The target is PTS sugar transporter subunit IIA from Vibrio, possibly a single domain of it: MMGEYQTKQGVLVEIFQGQVRIAMGGLVVTDKVENIHAITINALDGSSSFYLAVDDSNALLFVEDLAELEAVAQVLGIEVEKG

The starting binder is an antibody Fv: VH: QVQLLESGAELARPGASVKLSCKASGYTFTSYFIQWVRQRPGQGLEWIGAILPLRSFTRYSQKFKGKATLTADTSSSTASMQLSSLASEDSAVYYCARSDQPPLYWGQGTSVTVSS VL: DIQMTQSPSSLSASLGGKVTITCKANQDVSNYLAWYQHKPGKGPRLLIYYASKLMSGISSRFSGSGSGRDYSFSISNLEPEDAATYYCLQDLNFLGTFGGGTKLEIK

Backbone model:
Amino acid sequence: MMGEYQTKQGVLVEIFQGQVRIAMGGLVVTDKVENIHAITINALDGSSSFYLAVDDSNALLFVEDLAELEAVAQVLGIEVEKG
Amino acid sequence: QVQLLESGAELARPGASVKLSCKASGYTFTSYFIQWVRQRPGQGLEWIGAILPLRSFTRYSQKFKGKATLTADTSSSTASMQLSSLASEDSAVYYCARSDQPPLYWGQGTSVTVSS
Amino acid sequence: DIQMTQSPSSLSASLGGKVTITCKANQDVSNYLAWYQHKPGKGPRLLIYYASKLMSGISSRFSGSGSGRDYSFSISNLEPEDAATYYCLQDLNFLGTFGGGTKLEIK
Repeated sequence: MMGEYQTKQGVLVEIFQGQVRIAMGGLVVTDKVENIHAITINALDGSSSFYLAVDDSNALLFVEDLAELEAVAQVLGIEVEKG
Repeated sequence: QVQLLESGAELARPGASVKLSCKASGYTFTSYFIQWVRQRPGQGLEWIGAILPLRSFTRYSQKFKGKATLTADTSSSTASMQLSSLASEDSAVYYCARSDQPPLYWGQGTSVTVSS
Repeated sequence: DIQMTQSPSSLSASLGGKVTITCKANQDVSNYLAWYQHKPGKGPRLLIYYASKLMSGISSRFSGSGSGRDYSFSISNLEPEDAATYYCLQDLNFLGTFGGGTKLEIK
């Protein structure tokens, strides 16, 4: 499976044969797709924040809104998890 | 209603380890980070670390890496912090808190006393 | 880790007056900055979140402002119960740092 998506903030997500690369400014994080999770985390006033969670780097990578998170999740072939 | 109930006071010797617990109720345990904070006598609040129980993602203050280890047990809705290699400067009250970014609901605090 | 410098460390003020406390981060914290009141024997009480948003049930005498690296907190019309220690907390990406605290005395 091959795919890519770039968020409005310029976060680039790429997948090739189950390997995922996420580039955010000068930061690059890689992991296997099964170790990448699209999650929402509840916040004050009933709002939510949106992240790509990367197991092996223990990273939470911010995504601006749900639509962007859903688009990334679709490219990766994963579900958006309610955190 | 959201409640965080912390374990009882600990008395420990230098070099020992203790495990503090924080039992959550009244909300979906996996949906929020639990943060840990301490206050030493006469000192300000110190942020230790955080854990998201869903996937056990952790964050640690650089000062507490190697000192604190955070875990979560979803079956009992309990977050825990193990403090290792205890020294007198680790004597403090330790709080857990549910983070709504920022922390909103706090436990009552657990006193840890390290003495020879 | 992001460092927070909170000023002043202590402060005395009169009833009915106004005080202002500042916190400066060594990096942009994107308004993930909160203000807490802490009294002995009680857990911290959240007053302001996201730099300027007042918590439900908290008096409008408390206010917050700022952005980027520079944040301010004010209490107007001081009351006796405002005597406490106040802390800022940044928690960008759930990695938190408290300011050093400001002990407020009411005279």

The site lies mainly on the target's strands. Initially, heavy CDR-H1 and CDR-H2 cover target Ile41, Ala53 and Leu60 and make polar contacts with target Asn58, Glu81 and Gly83, while CDR-H3 and the light chain meet at target Leu44. Numbering runs sequentially along each chain and follows no antibody scheme. All structures and outcomes are computed predictions without experimental confirmation. Each candidate modifies the baseline, the best design so far.

## Candidate 1

Predicted binding improves under heavy p.Ser99Asn, which enters the baseline. Both side chains only graze target Asn42. New packing appears elsewhere, including heavy Leu54 against target Ile39 and light Phe94 against target Leu60, suggesting an indirect effect.

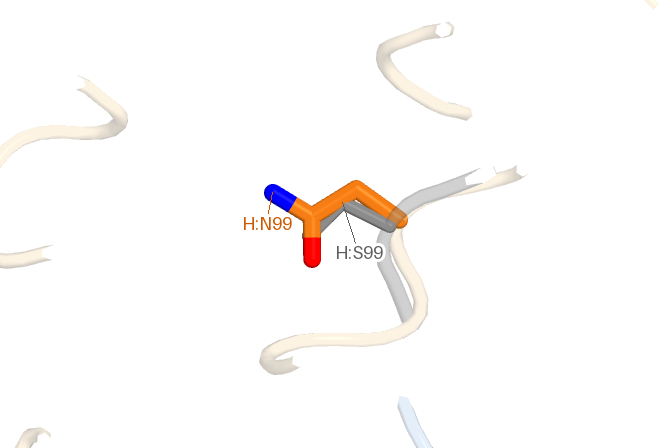
Heavy p.Ser99Asn, with the old side chain gray and the new one orange; target residues, blue in close-ups, are too distant to appear here. Only one of the repeated predictions is pictured each time, with dashes for its possible hydrogen bonds; the text goes by what most predictions agree on, which may be fewer bonds.

## Candidate 2

For heavy p.Phe57Tyr with light p.Phe94Leu, the computed verdict is a gain, and both are kept. In CDR-H2, Tyr57 retains ring packing against target Ala53 and adds a hydrogen bond to target Asp55, a natural partner for a hydroxyl. In CDR-L3, the smaller Leu94 keeps target Tyr51 but releases Ile41 and Leu60. Heavy Gln101 gains a hydrogen bond to target Tyr51. Neither swap can be credited alone.

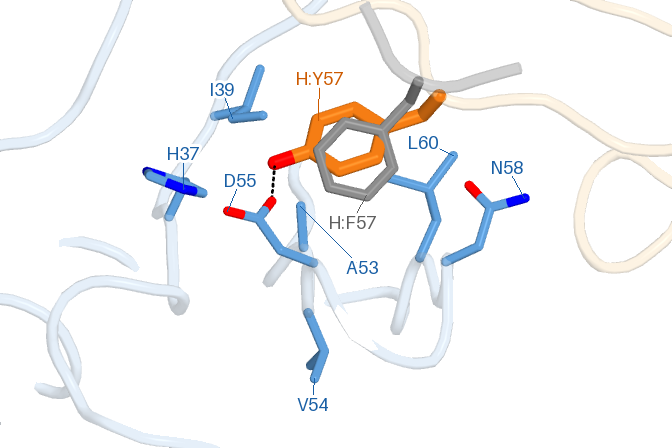
Heavy p.Phe57Tyr beside target Ala53, Asp55, Asn58 and Leu60.

## Candidate 3

Heavy p.Arg59Met with light p.Asn93Leu is expected to bind on par with the baseline, which stands. Heavy Arg59, in CDR-H2, only brushes target Leu60, and methionine finds no stable contact. Light position 93, in CDR-L3, has none before or after.

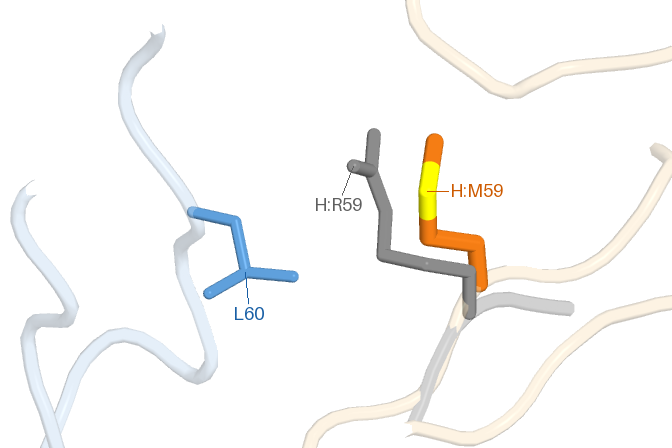
Heavy p.Arg59Met near target Leu60.

## Candidate 4

In modelled binding, heavy p.Leu54Tyr with light p.Tyr49Ala is an improvement and becomes the baseline. In CDR-H2, Tyr54 preserves contact with target Ile39 and Gly83 while adding packing and a hydrogen bond to Glu81. The light framework swap gives up packing against target Leu44 and a hydrogen bond to Asp45. Light Lys53 takes over both partners, forming a salt bridge with the aspartate, perhaps because removing the ring makes room.

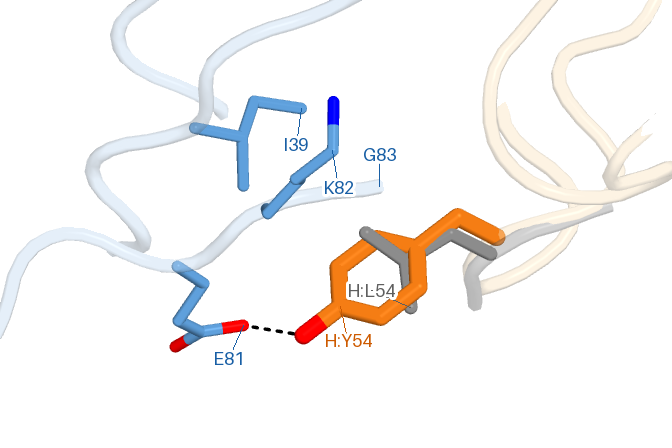
Heavy p.Leu54Tyr beside target Ile39, Glu81 and Gly83.

## Candidate 5

Under heavy p.Tyr57Gln with heavy p.Leu104Val, predicted binding is impaired, and the pair is dropped. Glutamine loses the hydrogen bond to target Asp55 and only skims Ala53 and Leu60, which the ring had covered. CDR-H3 position 104 stays marginal to target Leu44, making the lost tyrosine the likelier cause.

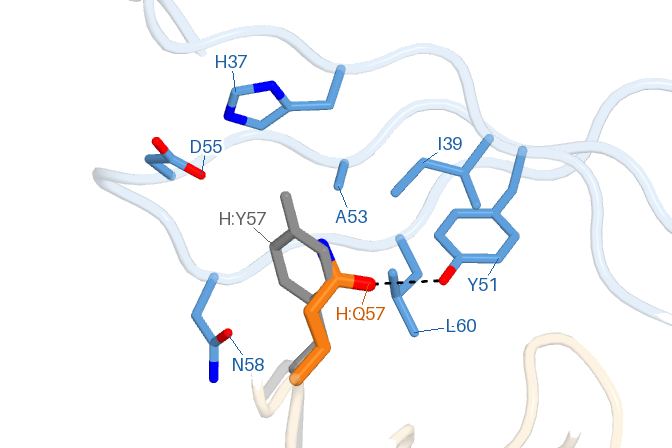
Heavy p.Tyr57Gln beside target Ile39, Ala53, Asp55 and Leu60.

## Candidate 6

Heavy p.Arg59Met with heavy p.Asn99Ser yields a computed gain, and both carry forward. Position 59 still grazes target Leu60, while the restored serine loses a faint contact with target Asn42. These contacts do not explain the gain, but the first swap proves dispensable in this setting.

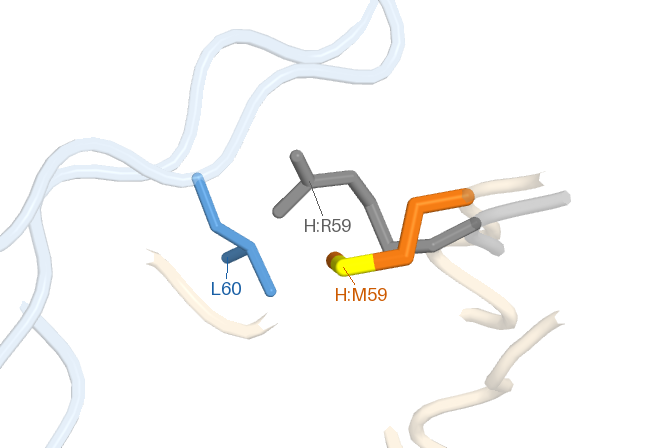
Heavy p.Arg59Met shown with target Leu60.

## Candidate 7

Heavy p.Leu52Arg with heavy p.Tyr54Asn is expected to bind far more loosely than the baseline and is discarded. It cannot be placed reliably, so its new contacts are unknown. In CDR-H2, arginine would bring charge to where leucine meets hydrophobic target Ile41, and asparagine may be too short to span target Ile39 and Glu81.

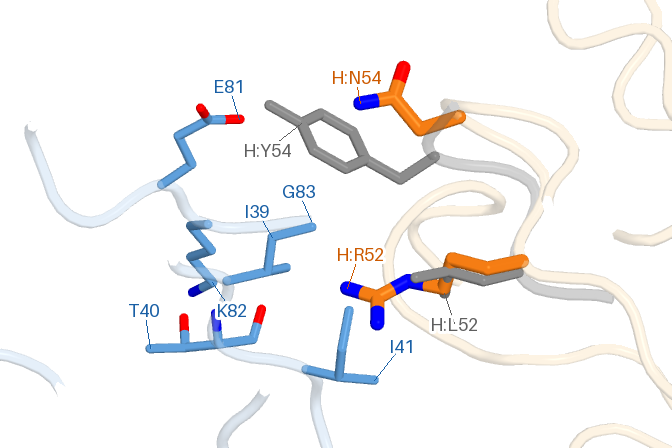
Heavy p.Leu52Arg and p.Tyr54Asn laid onto the baseline pose, near target Ile39, Ile41, Glu81 and Gly83.

## Candidate 8

In modelled binding, heavy p.Tyr54Leu with heavy p.Gln101Tyr is a large step backward, and neither is kept. The binding geometry becomes uncertain. Leucine cannot supply the hydrogen bond to target Glu81, and a bulky ring in CDR-H3 may disrupt glutamine's hydrogen bonds to target Ser49, Tyr51 and the Asn42 backbone.

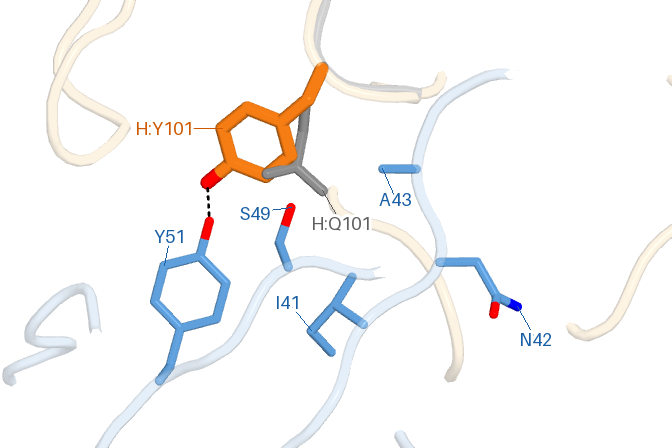
Heavy p.Gln101Tyr beside target Asn42, Ser49 and Tyr51.

## Candidate 9

Under heavy p.Thr30Ile with heavy p.Thr58Ser, predicted binding is severely impaired, and the baseline holds. No dependable complex emerges. In CDR-H1, isoleucine lacks the hydroxyl that Thr30 offers the target Gly83 backbone. Serine could in principle preserve the CDR-H2 hydrogen bonds to target Asn58, but its effect is not isolated.

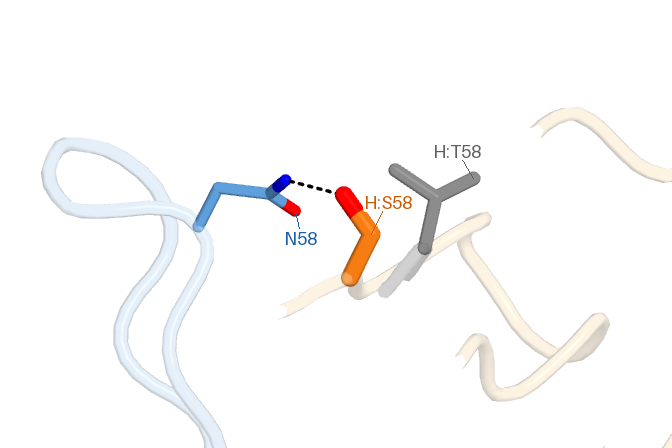
Heavy p.Thr58Ser beside target Asn58.

## Candidate 10

For heavy p.Tyr57Val with heavy p.Gln101His, the computed verdict is a loss, and both are dropped. Of tyrosine's partners, the short valine retains only target Leu60. Histidine still hydrogen-bonds to target Ser49 and Tyr51 and reaches Phe62, but loses the Asn42 backbone. The added packing apparently fails to compensate.

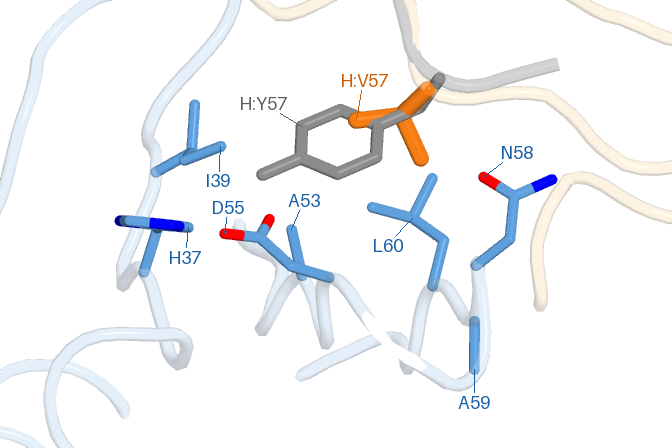
Heavy p.Tyr57Val beside target Ile39, Ala53, Asp55 and Leu60.

## Candidate 11

Heavy p.Tyr57Phe with heavy p.Gln101His is expected to bind more loosely than the baseline, which remains. Phenylalanine covers target Ala53 and Leu60 but loses the hydrogen bond to Asp55. Histidine meets target Phe62 yet hydrogen-bonds only to Ser49. Heavy Thr30 also releases target Gly83, so lost polar contacts plausibly account for the decline.

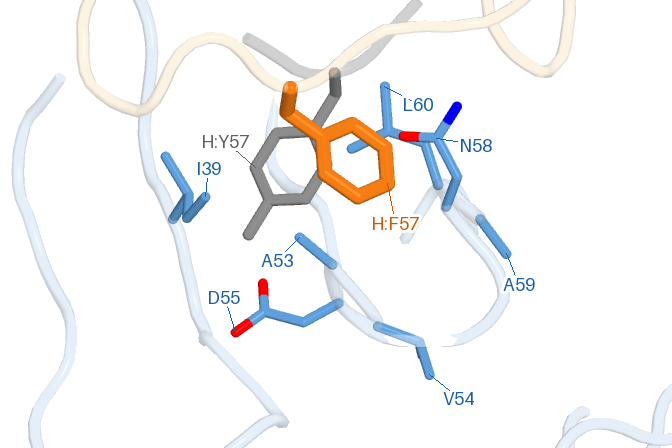
Heavy p.Tyr57Phe beside target Ala53, Asp55, Asn58 and Leu60.

## Candidate 12

In modelled binding, heavy p.Thr58Asn with light p.Leu94Trp falls far behind the baseline and is set aside. Its placement is unresolved. Asparagine may disturb threonine's hydrogen bonds to target Asn58, while tryptophan may crowd the space leucine occupies against target Tyr51 and Leu60.

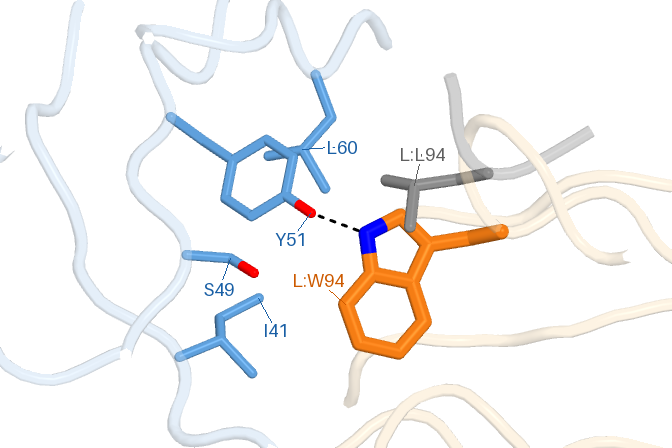
Light p.Leu94Trp beside target Ile41, Ser49, Tyr51 and Leu60.

## Candidate 13

Under heavy p.Tyr32Thr with heavy p.Asp100Tyr, predicted binding drops sharply, and neither swap is retained. The new contacts cannot be assigned with confidence. Threonine removes the CDR-H1 ring that rests on target Asn42. In CDR-H3, Asp100 pairs backbone to backbone with target Leu44, an arrangement a larger side chain could distort.

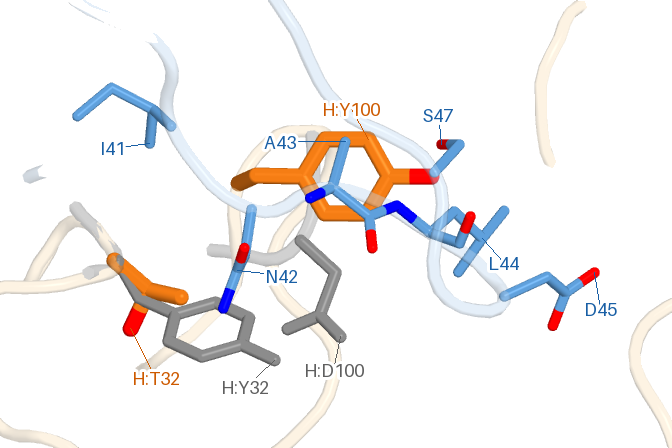
Heavy p.Asp100Tyr and p.Tyr32Thr laid onto the baseline pose, near target Asn42, Leu44 and Asp45.

## Candidate 14

Heavy p.Leu52Thr with heavy p.Ser56Asn, both in CDR-H2, gives a large computed loss, leaving the baseline unchanged. Threonine keeps target Ile41 and gains a hydrogen bond to the Gly83 backbone, but heavy Thr30 and Ser31 lose theirs to that residue, and heavy Tyr54 leaves target Ile39. Heavy position 56 remains peripheral to target Asn58. The new bond may come at the expense of a better network.

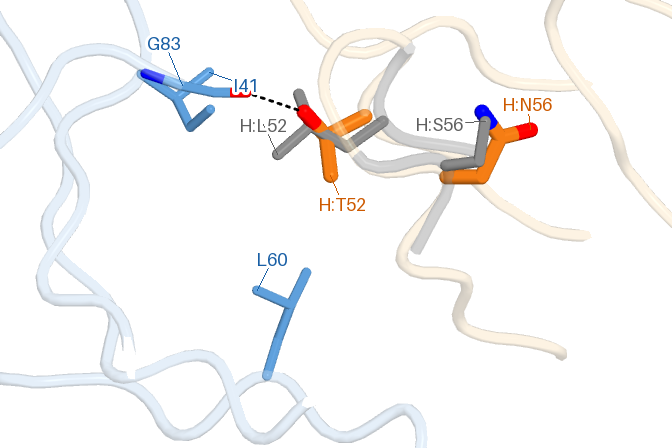
Heavy p.Leu52Thr and p.Ser56Asn beside target Ile41, Leu60 and Gly83.

## Candidate 15

Heavy p.Tyr54Leu with heavy p.Tyr57Phe is expected to bind far more loosely than the baseline and is not adopted. Leucine still lies against target Ile39 and Gly83, and phenylalanine packs broadly around target Ala53 and Leu60. However, their positions lose the hydrogen bonds to target Glu81 and Asp55, and heavy Thr30 loses its bond to target Gly83. Packing alone seems unable to replace the paired tyrosines.

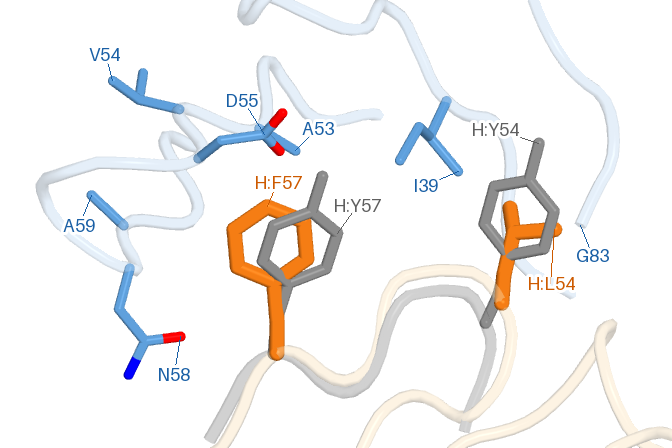
Heavy p.Tyr57Phe and p.Tyr54Leu beside target Ile39, Ala53, Asp55 and Gly83.

## Final design and target preferences

Candidate 6 is the best overall, with far better predicted binding than the start and a confidently modelled interface: VH: QVQLLESGAELARPGASVKLSCKASGYTFTSYFIQWVRQRPGQGLEWIGAILPYRSYTMYSQKFKGKATLTADTSSSTASMQLSSLASEDSAVYYCARSDQPPLYWGQGTSVTVSS VL: DIQMTQSPSSLSASLGGKVTITCKANQDVSNYLAWYQHKPGKGPRLLIAYASKLMSGISSRFSGSGSGRDYSFSISNLEPEDAATYYCLQDLNLLGTFGGGTKLEIK

It carries heavy p.Leu54Tyr, p.Phe57Tyr and p.Arg59Met, with light p.Tyr49Ala and p.Phe94Leu.

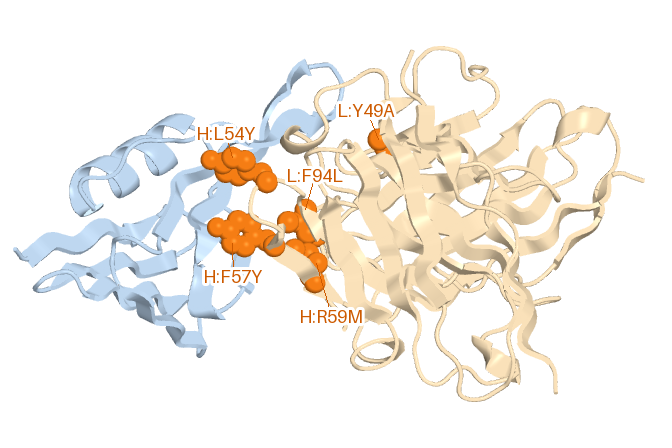
The final complex, with the target pale blue, the binder pale orange and side chains that differ from the start as orange spheres.

The predictions favor covering the target's hydrophobic strand residues while hydrogen-bonding to nearby polar groups. Tyrosines at heavy 54 and 57 do both, sharing target Ile39 and engaging Glu81 and Asp55, respectively. Heavy Phe33 and Leu52 provide nonpolar cover for target Ile41, and heavy Gln101 links target Asn42, Ser49 and Tyr51. Basic residues at heavy 55 and light 53 pair with target Glu81 and Asp45, and a moderately sized hydrophobic residue suits light 94.

They also favor preserving the small hydroxyl residues at heavy 30, 31 and 58, the ring at heavy 32 and the backbone pairing at heavy 100. They disfavor removing either CDR-H2 tyrosine, placing charge or polarity at heavy 52, and introducing bulky rings at heavy 100 or 101 or tryptophan at light 94. Because every loss involves paired swaps, these single-position preferences remain inferences.